The binder, an antibody Fv, covered a surface of the HTH-type transcriptional activator AmpR from Enterobacteriaceae that comprised helices, a loop and adjoining strands. Its heavy chain lay across the helices, while its light chain reached the loop and strands.

Target sequence: MSKRLPPLNALRVFDAAARHLSFTRAAEELFVTQAAVSHQIKSLEDFLGLKLFRRRNRSLLLTEEGQSYFLDIKEIFFAINRRDA

Starting design: VH: EVQLQESGAELVRPGTSVKMSCKAAGYTFSIYAMGWVKQRPGHGLEWIGDINLHNGNTNYNEKFKGKATLTADTSSSTAYMQLSSLTSEDSALYYCARGLISVPGLIDYWGQGTLVTVSA VL: DIVMTQSPASLSASVGETVTITCRASENIDIDLTWYQQKQGKSPQLLVYNADYLMEGVPSRFSGSGSGTQFSLKINSLQPEDFGSYYCQHYKKLPLTFGTGTKLEIK

Predicted starting complex, target first:
Amino acid sequence: MSKRLPPLNALRVFDAAARHLSFTRAAEELFVTQAAVSHQIKSLEDFLGLKLFRRRNRSLLLTEEGQSYFLDIKEIFFAINRRDA
Amino acid sequence: EVQLQESGAELVRPGTSVKMSCKAAGYTFSIYAMGWVKQRPGHGLEWIGDINLHNGNTNYNEKFKGKATLTADTSSSTAYMQLSSLTSEDSALYYCARGLISVPGLIDYWGQGTLVTVSA
Amino acid sequence: DIVMTQSPASLSASVGETVTITCRASENIDIDLTWYQQKQGKSPQLLVYNADYLMEGVPSRFSGSGSGTQFSLKINSLQPEDFGSYYCQHYKKLPLTFGTGTKLEIK
Repeated sequence: MSKRLPPLNALRVFDAAARHLSFTRAAEELFVTQAAVSHQIKSLEDFLGLKLFRRRNRSLLLTEEGQSYFLDIKEIFFAINRRDA
Repeated sequence: EVQLQESGAELVRPGTSVKMSCKAAGYTFSIYAMGWVKQRPGHGLEWIGDINLHNGNTNYNEKFKGKATLTADTSSSTAYMQLSSLTSEDSALYYCARGLISVPGLIDYWGQGTLVTVSA
Repeated sequence: DIVMTQSPASLSASVGETVTITCRASENIDIDLTWYQQKQGKSPQLLVYNADYLMEGVPSRFSGSGSGTQFSLKINSLQPEDFGSYYCQHYKKLPLTFGTGTKLEIK
């Protein structure tokens, strides 16, 4: 419980980026720049010691670690919303 | 290499049920979704539904509620579809189709298809 | 349900030609659209997602475009392996629906 938490704003950014598979579209949803999204994702990846995305030319894909992490953060967000209701 | 191996062709009688399988290999099964798609000549492709392989939750096309039942066994990396109360309209090629967990409707790999023939 | 309509339904073309296939959605799907190729007797293969993102391993002669309700798949300099059927599909909301299909045949 007292262990270090990931940067919480970066989780919001990751959720949007994973749902769109596009940093540009995530930026549009979050009302920030694409550069800000990219920076937050890199910060989260550095924190985790994992790559969450792979980039190929003009496309963006989740790694398997990214897909697994998406499941983890959805459970966290679901738990928060359920208890707040 | 991602592979989806579907079970063999089925020749069945009207009013019976059939259960087909889709065995996955080359990736972590439980962190994806599995969809099922029906293909008939002249009717194109129809989405039947999907199953979240992490938690077992299902979504069905209303047209296939009561017809199709989606299940999975994560220990064997196998997804299943059962079709009930078969009629000639159920004669088709049925694909399993892997979806991304964050975007289940984005299908990135397809099985080879299971041919079901319903014959009196 | 969102209706996806493709045109043309069939198309004859020669190797080396450039062709364009279109897909129309009955309501706004933003960019939530895939293109699949299905060769005779084979299963579909993903070519494009998010309307214009090319899947890894797909030749650069394929390109997608569009947003909202109008989408296109363009194939530059057709090769013999490009003949087959092409389907669009949306993933904006459930149920998922596919386009009516376009059969691309050798002239």

Binder residues carry the prefix H: or L: for the heavy or light chain, target residues carry none, and numbering is sequential along each chain. All structures, and all judgments of whether binding rose, fell or held, were computed rather than measured. Each mutant was made from, and compared with, the working design, meaning the best obtained up to that point.

## Mutant 1: H:H54Y

Predicted binding after H:H54Y was on par with that of the starting design. In CDR-H2, H:His54 had rested against Leu71 on a target helix, and tyrosine did the same. Either flat ring apparently covered the leucine adequately. Histidine was retained.

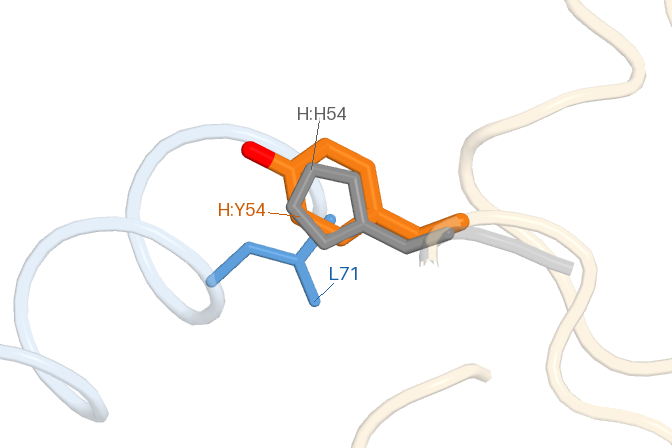
H:H54Y beside Leu71, with the old side chain in gray, the new one in orange and target residues in blue. Dashes in these pictures mark polar contacts in a single prediction; some don't hold up in repeat predictions, and the text doesn't count them.

## Mutant 2: H:I31K

The predicted consequence of H:I31K was weakened binding. H:Ile31 of CDR-H1 had lain against Glu64, Gln67 and Leu71, whereas lysine touched only Ser68 and formed no salt bridge with Glu64. A branched hydrophobic side chain probably fitted this helical face better than a flexible, charged one. Isoleucine stayed.

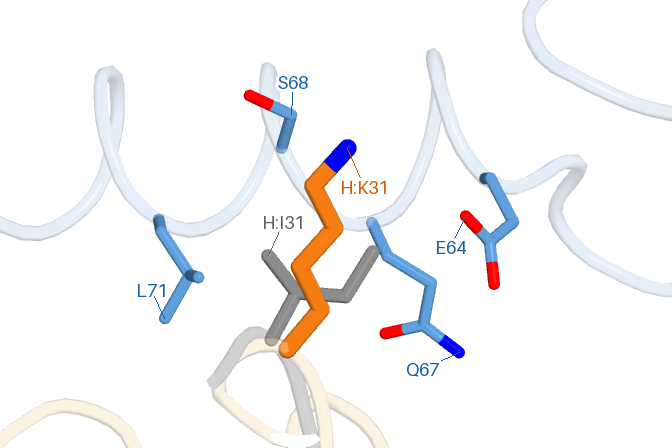
H:I31K with Glu64, Gln67, Ser68 and Leu71.

## Mutant 3: L:I31L

The L:I31L variant was predicted to be an improved binder. Both isomers at this CDR-L1 position leaned on Arg25, but in the mutant L:Asn50 also gained a hydrogen bond to that arginine. Moving the branch point away from the backbone may have let Arg25 settle within reach of the asparagine. This mutant became the working design.

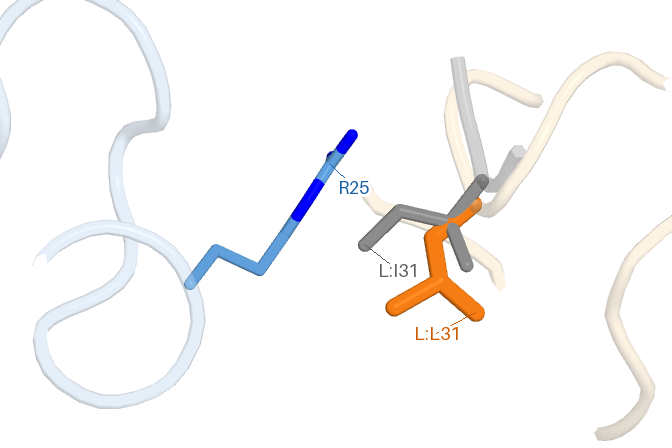
L:I31L next to Arg25.

## Mutant 4: L:Y49F

When L:Y49F was introduced, the computed verdict was no change in binding. The framework residue L:Tyr49 had nestled against Leu21, Ser59 and Leu61 and hydrogen-bonded to the Leu60 backbone. Phenylalanine kept the packing without the bond, suggesting that the ring mattered more than its hydroxyl. Tyrosine was kept.

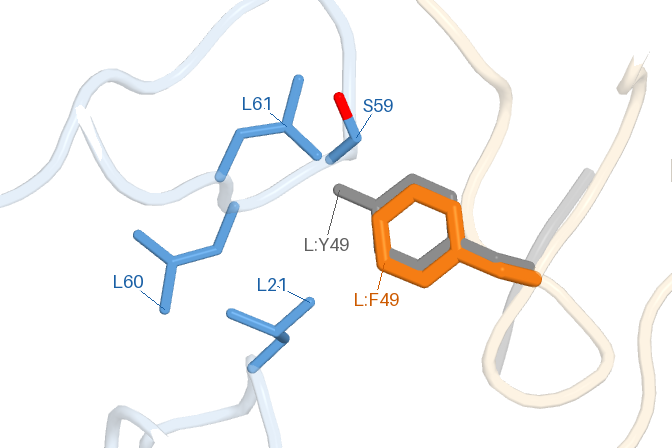
L:Y49F among Leu21, Ser59, Leu60 and Leu61.

## Mutant 5: L:N50K

Modelled binding after L:N50K was far worse than that of the working design. From CDR-L2, L:Asn50 had hydrogen-bonded to Arg25 and to the backbone of His20 and Leu21. Lysine lost these bonds and only grazed His20 and Arg25. It was probably too long to stand in for the amide, and its charge was ill suited to a neighbouring arginine. The replacement was discarded.

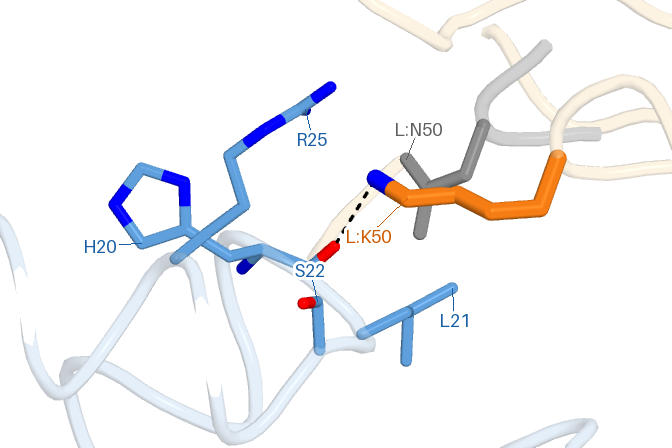
L:N50K with His20, Leu21, Ser22 and Arg25.

## Mutant 6: L:Y53K

The expected consequence of L:Y53K was preserved binding. L:Tyr53 in CDR-L2 had contacted Ser22 and Ser59, with a hydrogen bond to the former, while lysine merely brushed Arg58 and Ser59. The salt bridge from L:Glu56 to Arg54 also disappeared. New hydrogen bonds to Gln67 from H:Tyr32 and the H:Ile101 backbone may have offset these losses. The working design was unchanged.

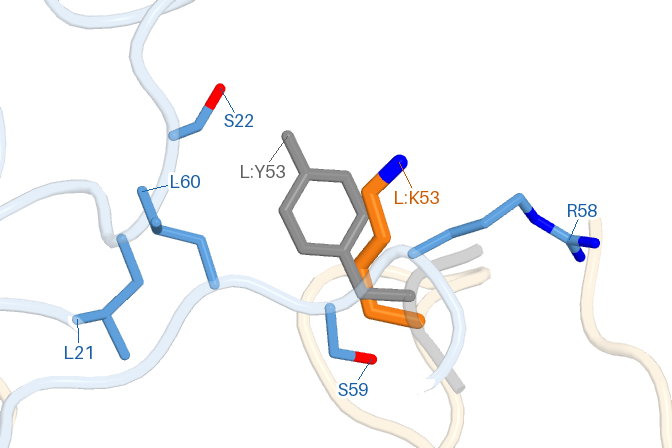
L:Y53K with Leu21, Ser22, Arg58, Ser59 and Leu60.

## Mutant 7: L:Y53I

The L:Y53I variant was computed to be an equivalent binder. Isoleucine gave up the tyrosine's contacts with Ser22 and sat against Arg58 and Ser59, while H:Ile101 gained packing and a backbone hydrogen bond with Gln67. The bond to Ser22 again appeared dispensable. Tyrosine remained.

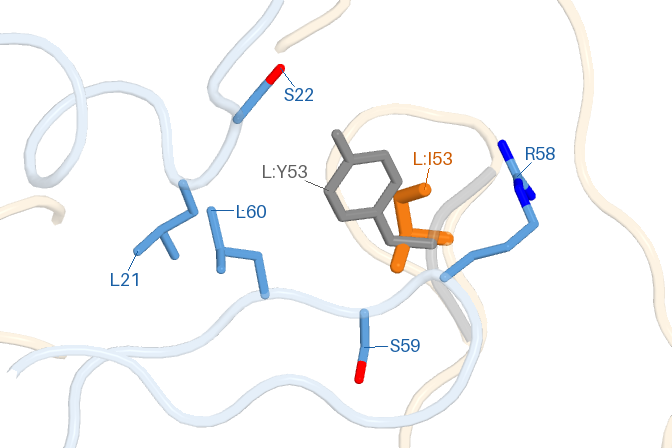
L:Y53I shown with Leu21, Ser22, Arg58, Ser59 and Leu60.

## Mutant 8: L:Y49W

With L:Y49W, the predicted verdict was severe impairment of binding. Tryptophan touched Leu21, Ser59, Leu60 and Leu61 but lacked the tyrosine's hydrogen bond. L:Asn50 also lost its bonds to the His20 and Leu21 backbone, and L:Tyr53 its bond to Ser22, although the H:Ile101 backbone gained one to Gln67. Since phenylalanine had been tolerated, the likely cause was the larger ring displacing its neighbours from the target. The mutant was set aside.

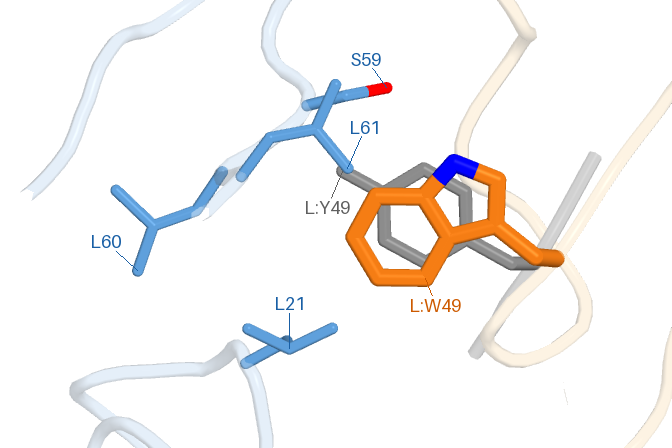
L:Y49W against Leu21, Ser59, Leu60 and Leu61.

## Mutant 9: L:Y49T

Predicted binding after L:Y49T fell far below that of the working design. Threonine made only a glancing contact with Leu61, and the heavy chain's contacts shifted. H:Thr28 lost its hydrogen bonds to Glu64 and H:Ile31 left Gln67, while H:Tyr32 bonded to Glu64, the H:Ile101 backbone bonded to Gln67 and H:Leu106 reached Leu61. Threonine was evidently too small to fill the space between Leu21 and Leu61, and was not adopted.

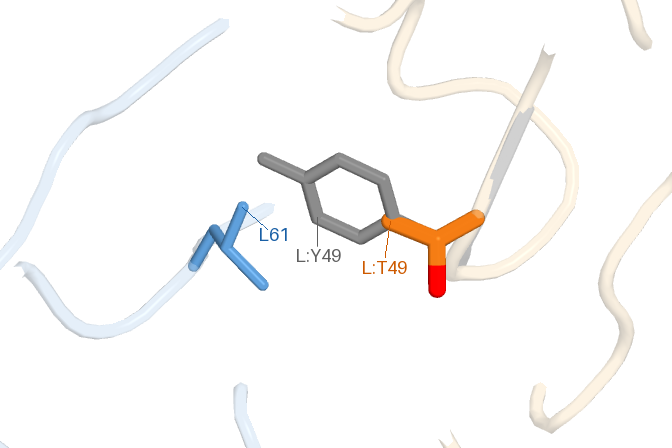
L:Y49T near Leu61, with the old binder superimposed on the new pose.

## Mutant 10: L:D32G

The modelled consequence of L:D32G was preserved binding. In the working design, L:Asp32 of CDR-L1 formed a salt bridge with Arg25. Glycine had no lasting contact with the target, and the hydrogen bond from L:Asn50 to Arg25 was lost too. These polar interactions may have contributed little net energy, as is common where water competes for them. Aspartate was retained.

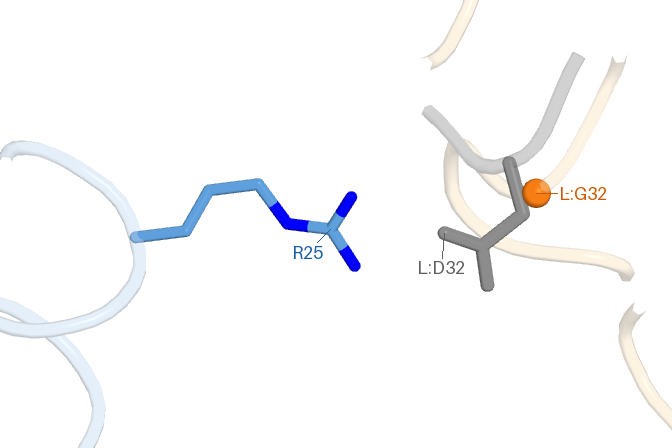
L:D32G near Arg25.

## Mutant 11: L:Y53S

The L:Y53S variant was predicted to be an equivalent binder. Serine kept contact with Ser59 but not Ser22, and the H:Ile101 backbone again bonded to Gln67. With charged, hydrophobic and small polar residues all tolerated, this position seemed to demand no particular chemistry. Tyrosine was nonetheless carried forward.

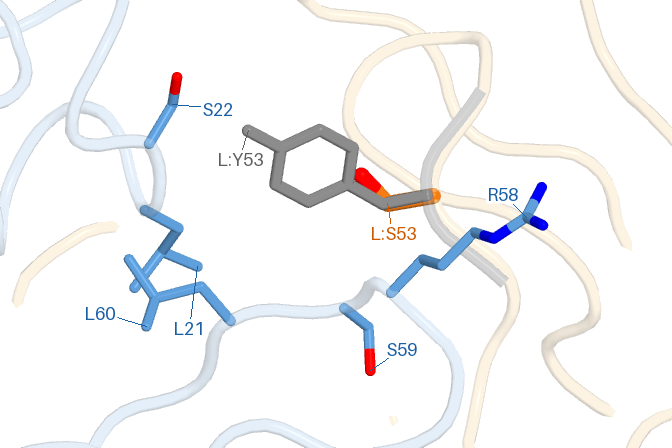
L:Y53S alongside Leu21, Ser22, Arg58, Ser59 and Leu60.

## Mutant 12: H:Y32S

When H:Y32S was introduced, no change in binding was predicted. The CDR-H1 tyrosine had rested on Gln67, whereas serine made no persistent target contact. Meanwhile, H:Leu100 came to lie against Leu21. Either the ring had contributed little or this new hydrophobic contact compensated. The replacement was not kept.

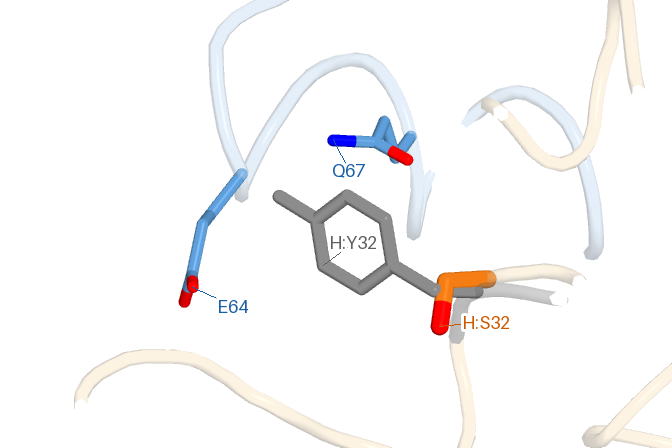
H:Y32S with Glu64 and Gln67.

## Mutant 13: L:N50I

Computed binding after L:N50I was much worse than that of the working design. Isoleucine touched Leu21, but its side chain could not reproduce the asparagine's hydrogen bonds. L:Tyr49 lost Leu21 and L:Tyr53 lost Ser22, although H:Ile101 gained contacts with Gln67. Together with the lysine result, this suggested that the His20 and Leu21 backbone needed a compact polar partner. Asparagine stayed.

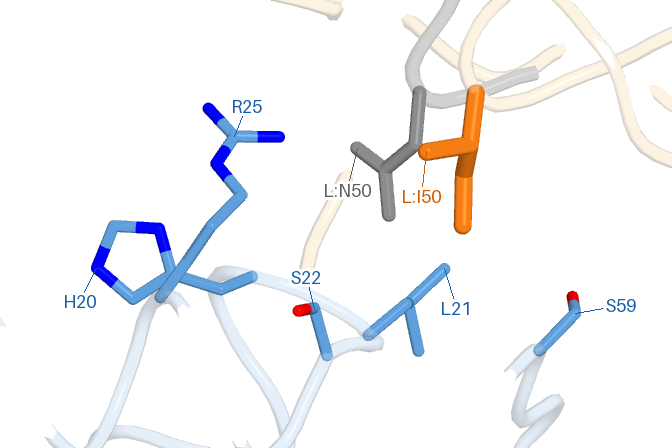
L:N50I with His20, Leu21, Ser22, Arg25 and Ser59.

## Mutant 14: H:A33L

The predicted consequence of H:A33L was strengthened binding. Neither alanine nor leucine at this CDR-H1 position touched the target consistently, so the contacts did not explain the gain. The larger side chain might have supported the neighbouring binder loops, but this was conjecture. The replacement joined L:I31L in the working design.

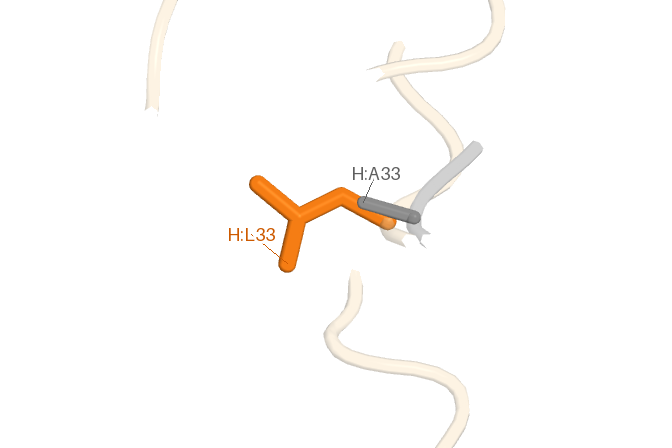
H:A33L, with no target residue close enough to be drawn.

## Mutant 15: L:D32L

The L:D32L variant was modelled as an impaired binder. Leucine lost the salt bridge to Arg25 and found no stable contact of its own. L:Asn50 also lost its bond to Arg25, while H:Ile31 gained contact with Ser68. Glycine had incurred the same losses without penalty, albeit before H:A33L, so the likelier cause was hydrophobic bulk at a polar site. Aspartate remained.

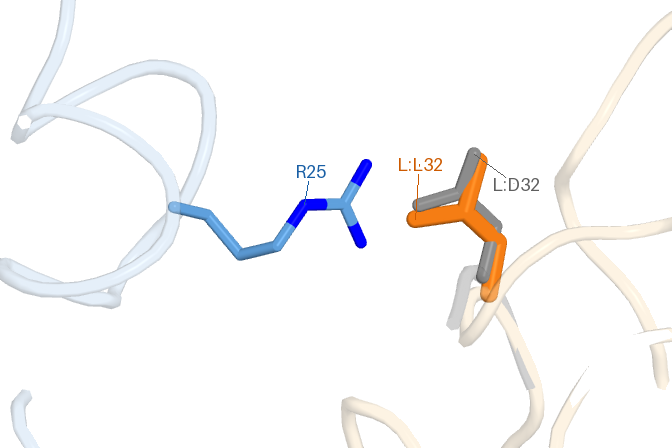
L:D32L near Arg25.

## Mutant 16: L:Y49K

With L:Y49K, the computed verdict was strong impairment of binding. Lysine hydrogen-bonded to the backbone of Leu21 and Leu60 but lost the ring's packing, and L:Tyr53 disengaged from Ser22. Polar bonds apparently could not substitute for an aromatic face between the leucines. The replacement was dropped.

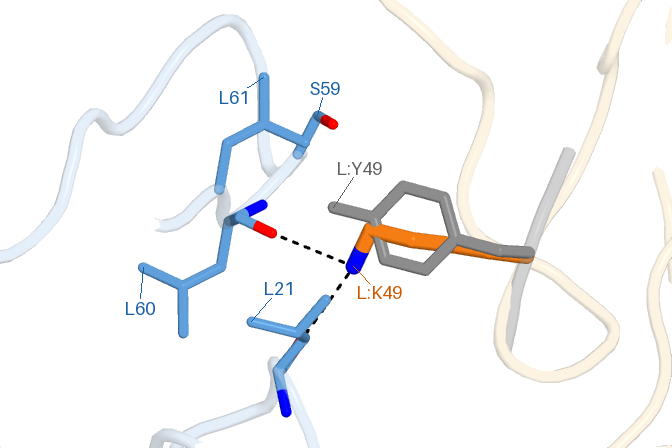
L:Y49K among Leu21, Ser59, Leu60 and Leu61.

## Mutant 17: L:L54F

Predicted binding after L:L54F was better than that of the working design. In CDR-L2, L:Leu54 had lain against Arg58, with a backbone hydrogen bond to Ser59. Phenylalanine also lay against Arg58, but its backbone now bonded to that residue's backbone instead. The L:Val58 backbone gained a bond to Arg58, L:Tyr53 reached Leu60 and L:Glu56 settled against Arg54, while L:Tyr49 lost Ser59. Aromatic rings pair well with arginine, and this one may have drawn the target loop into a closer fit. The replacement was kept.

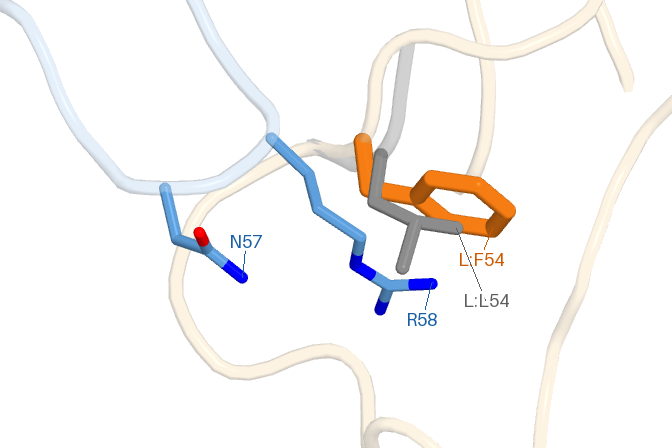
L:L54F with Asn57 and Arg58.

## Final design and interface preferences

The best design overall combined H:A33L + L:I31L + L:L54F. It was predicted to bind far better than the starting design, and its interface was modelled with confidence.

Final design: VH: EVQLQESGAELVRPGTSVKMSCKAAGYTFSIYLMGWVKQRPGHGLEWIGDINLHNGNTNYNEKFKGKATLTADTSSSTAYMQLSSLTSEDSALYYCARGLISVPGLIDYWGQGTLVTVSA VL: DIVMTQSPASLSASVGETVTITCRASENIDLDLTWYQQKQGKSPQLLVYNADYFMEGVPSRFSGSGSGTQFSLKINSLQPEDFGSYYCQHYKKLPLTFGTGTKLEIK

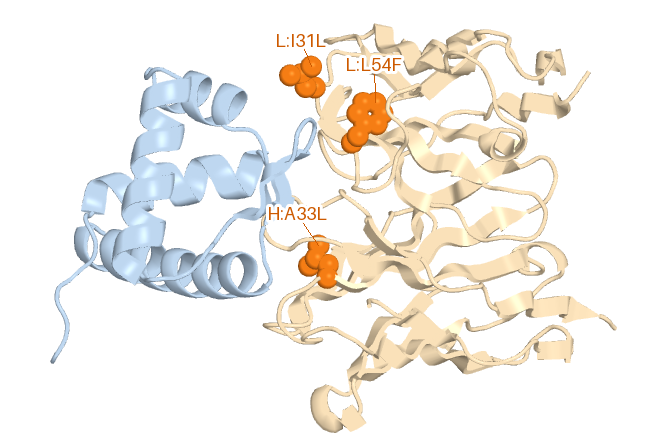
The whole final complex, with the target in pale blue, the binder in pale orange and side chains that differ from the start as orange spheres.

The predictions favored a tyrosine or phenylalanine at L:49, against Leu21 and Leu61, and an asparagine at L:50, bonded to the His20 and Leu21 backbone. These were the most sensitive positions tested. Leucine was preferred at L:31 beside Arg25, phenylalanine at L:54 beside Arg58, and isoleucine at H:31 against Gln67 and Leu71. Leucine at H:33 was also favored, without any direct contact.

The final model further placed H:Thr28 at Glu64, H:Ile101 at Leu71, H:Ser102 at Ala18 and Phe70, H:Val103 at Arg19 and Leu21, and L:Glu56 at Arg54 and Arg56, although none of these was varied. L:53 accepted diverse side chains, and H:32, H:54 and L:32 tolerated serine, tyrosine and glycine, respectively. The predictions argued against an oversized, small or charged residue at L:49, a long basic or hydrophobic one at L:50, lysine at H:31 and hydrophobic bulk at L:32.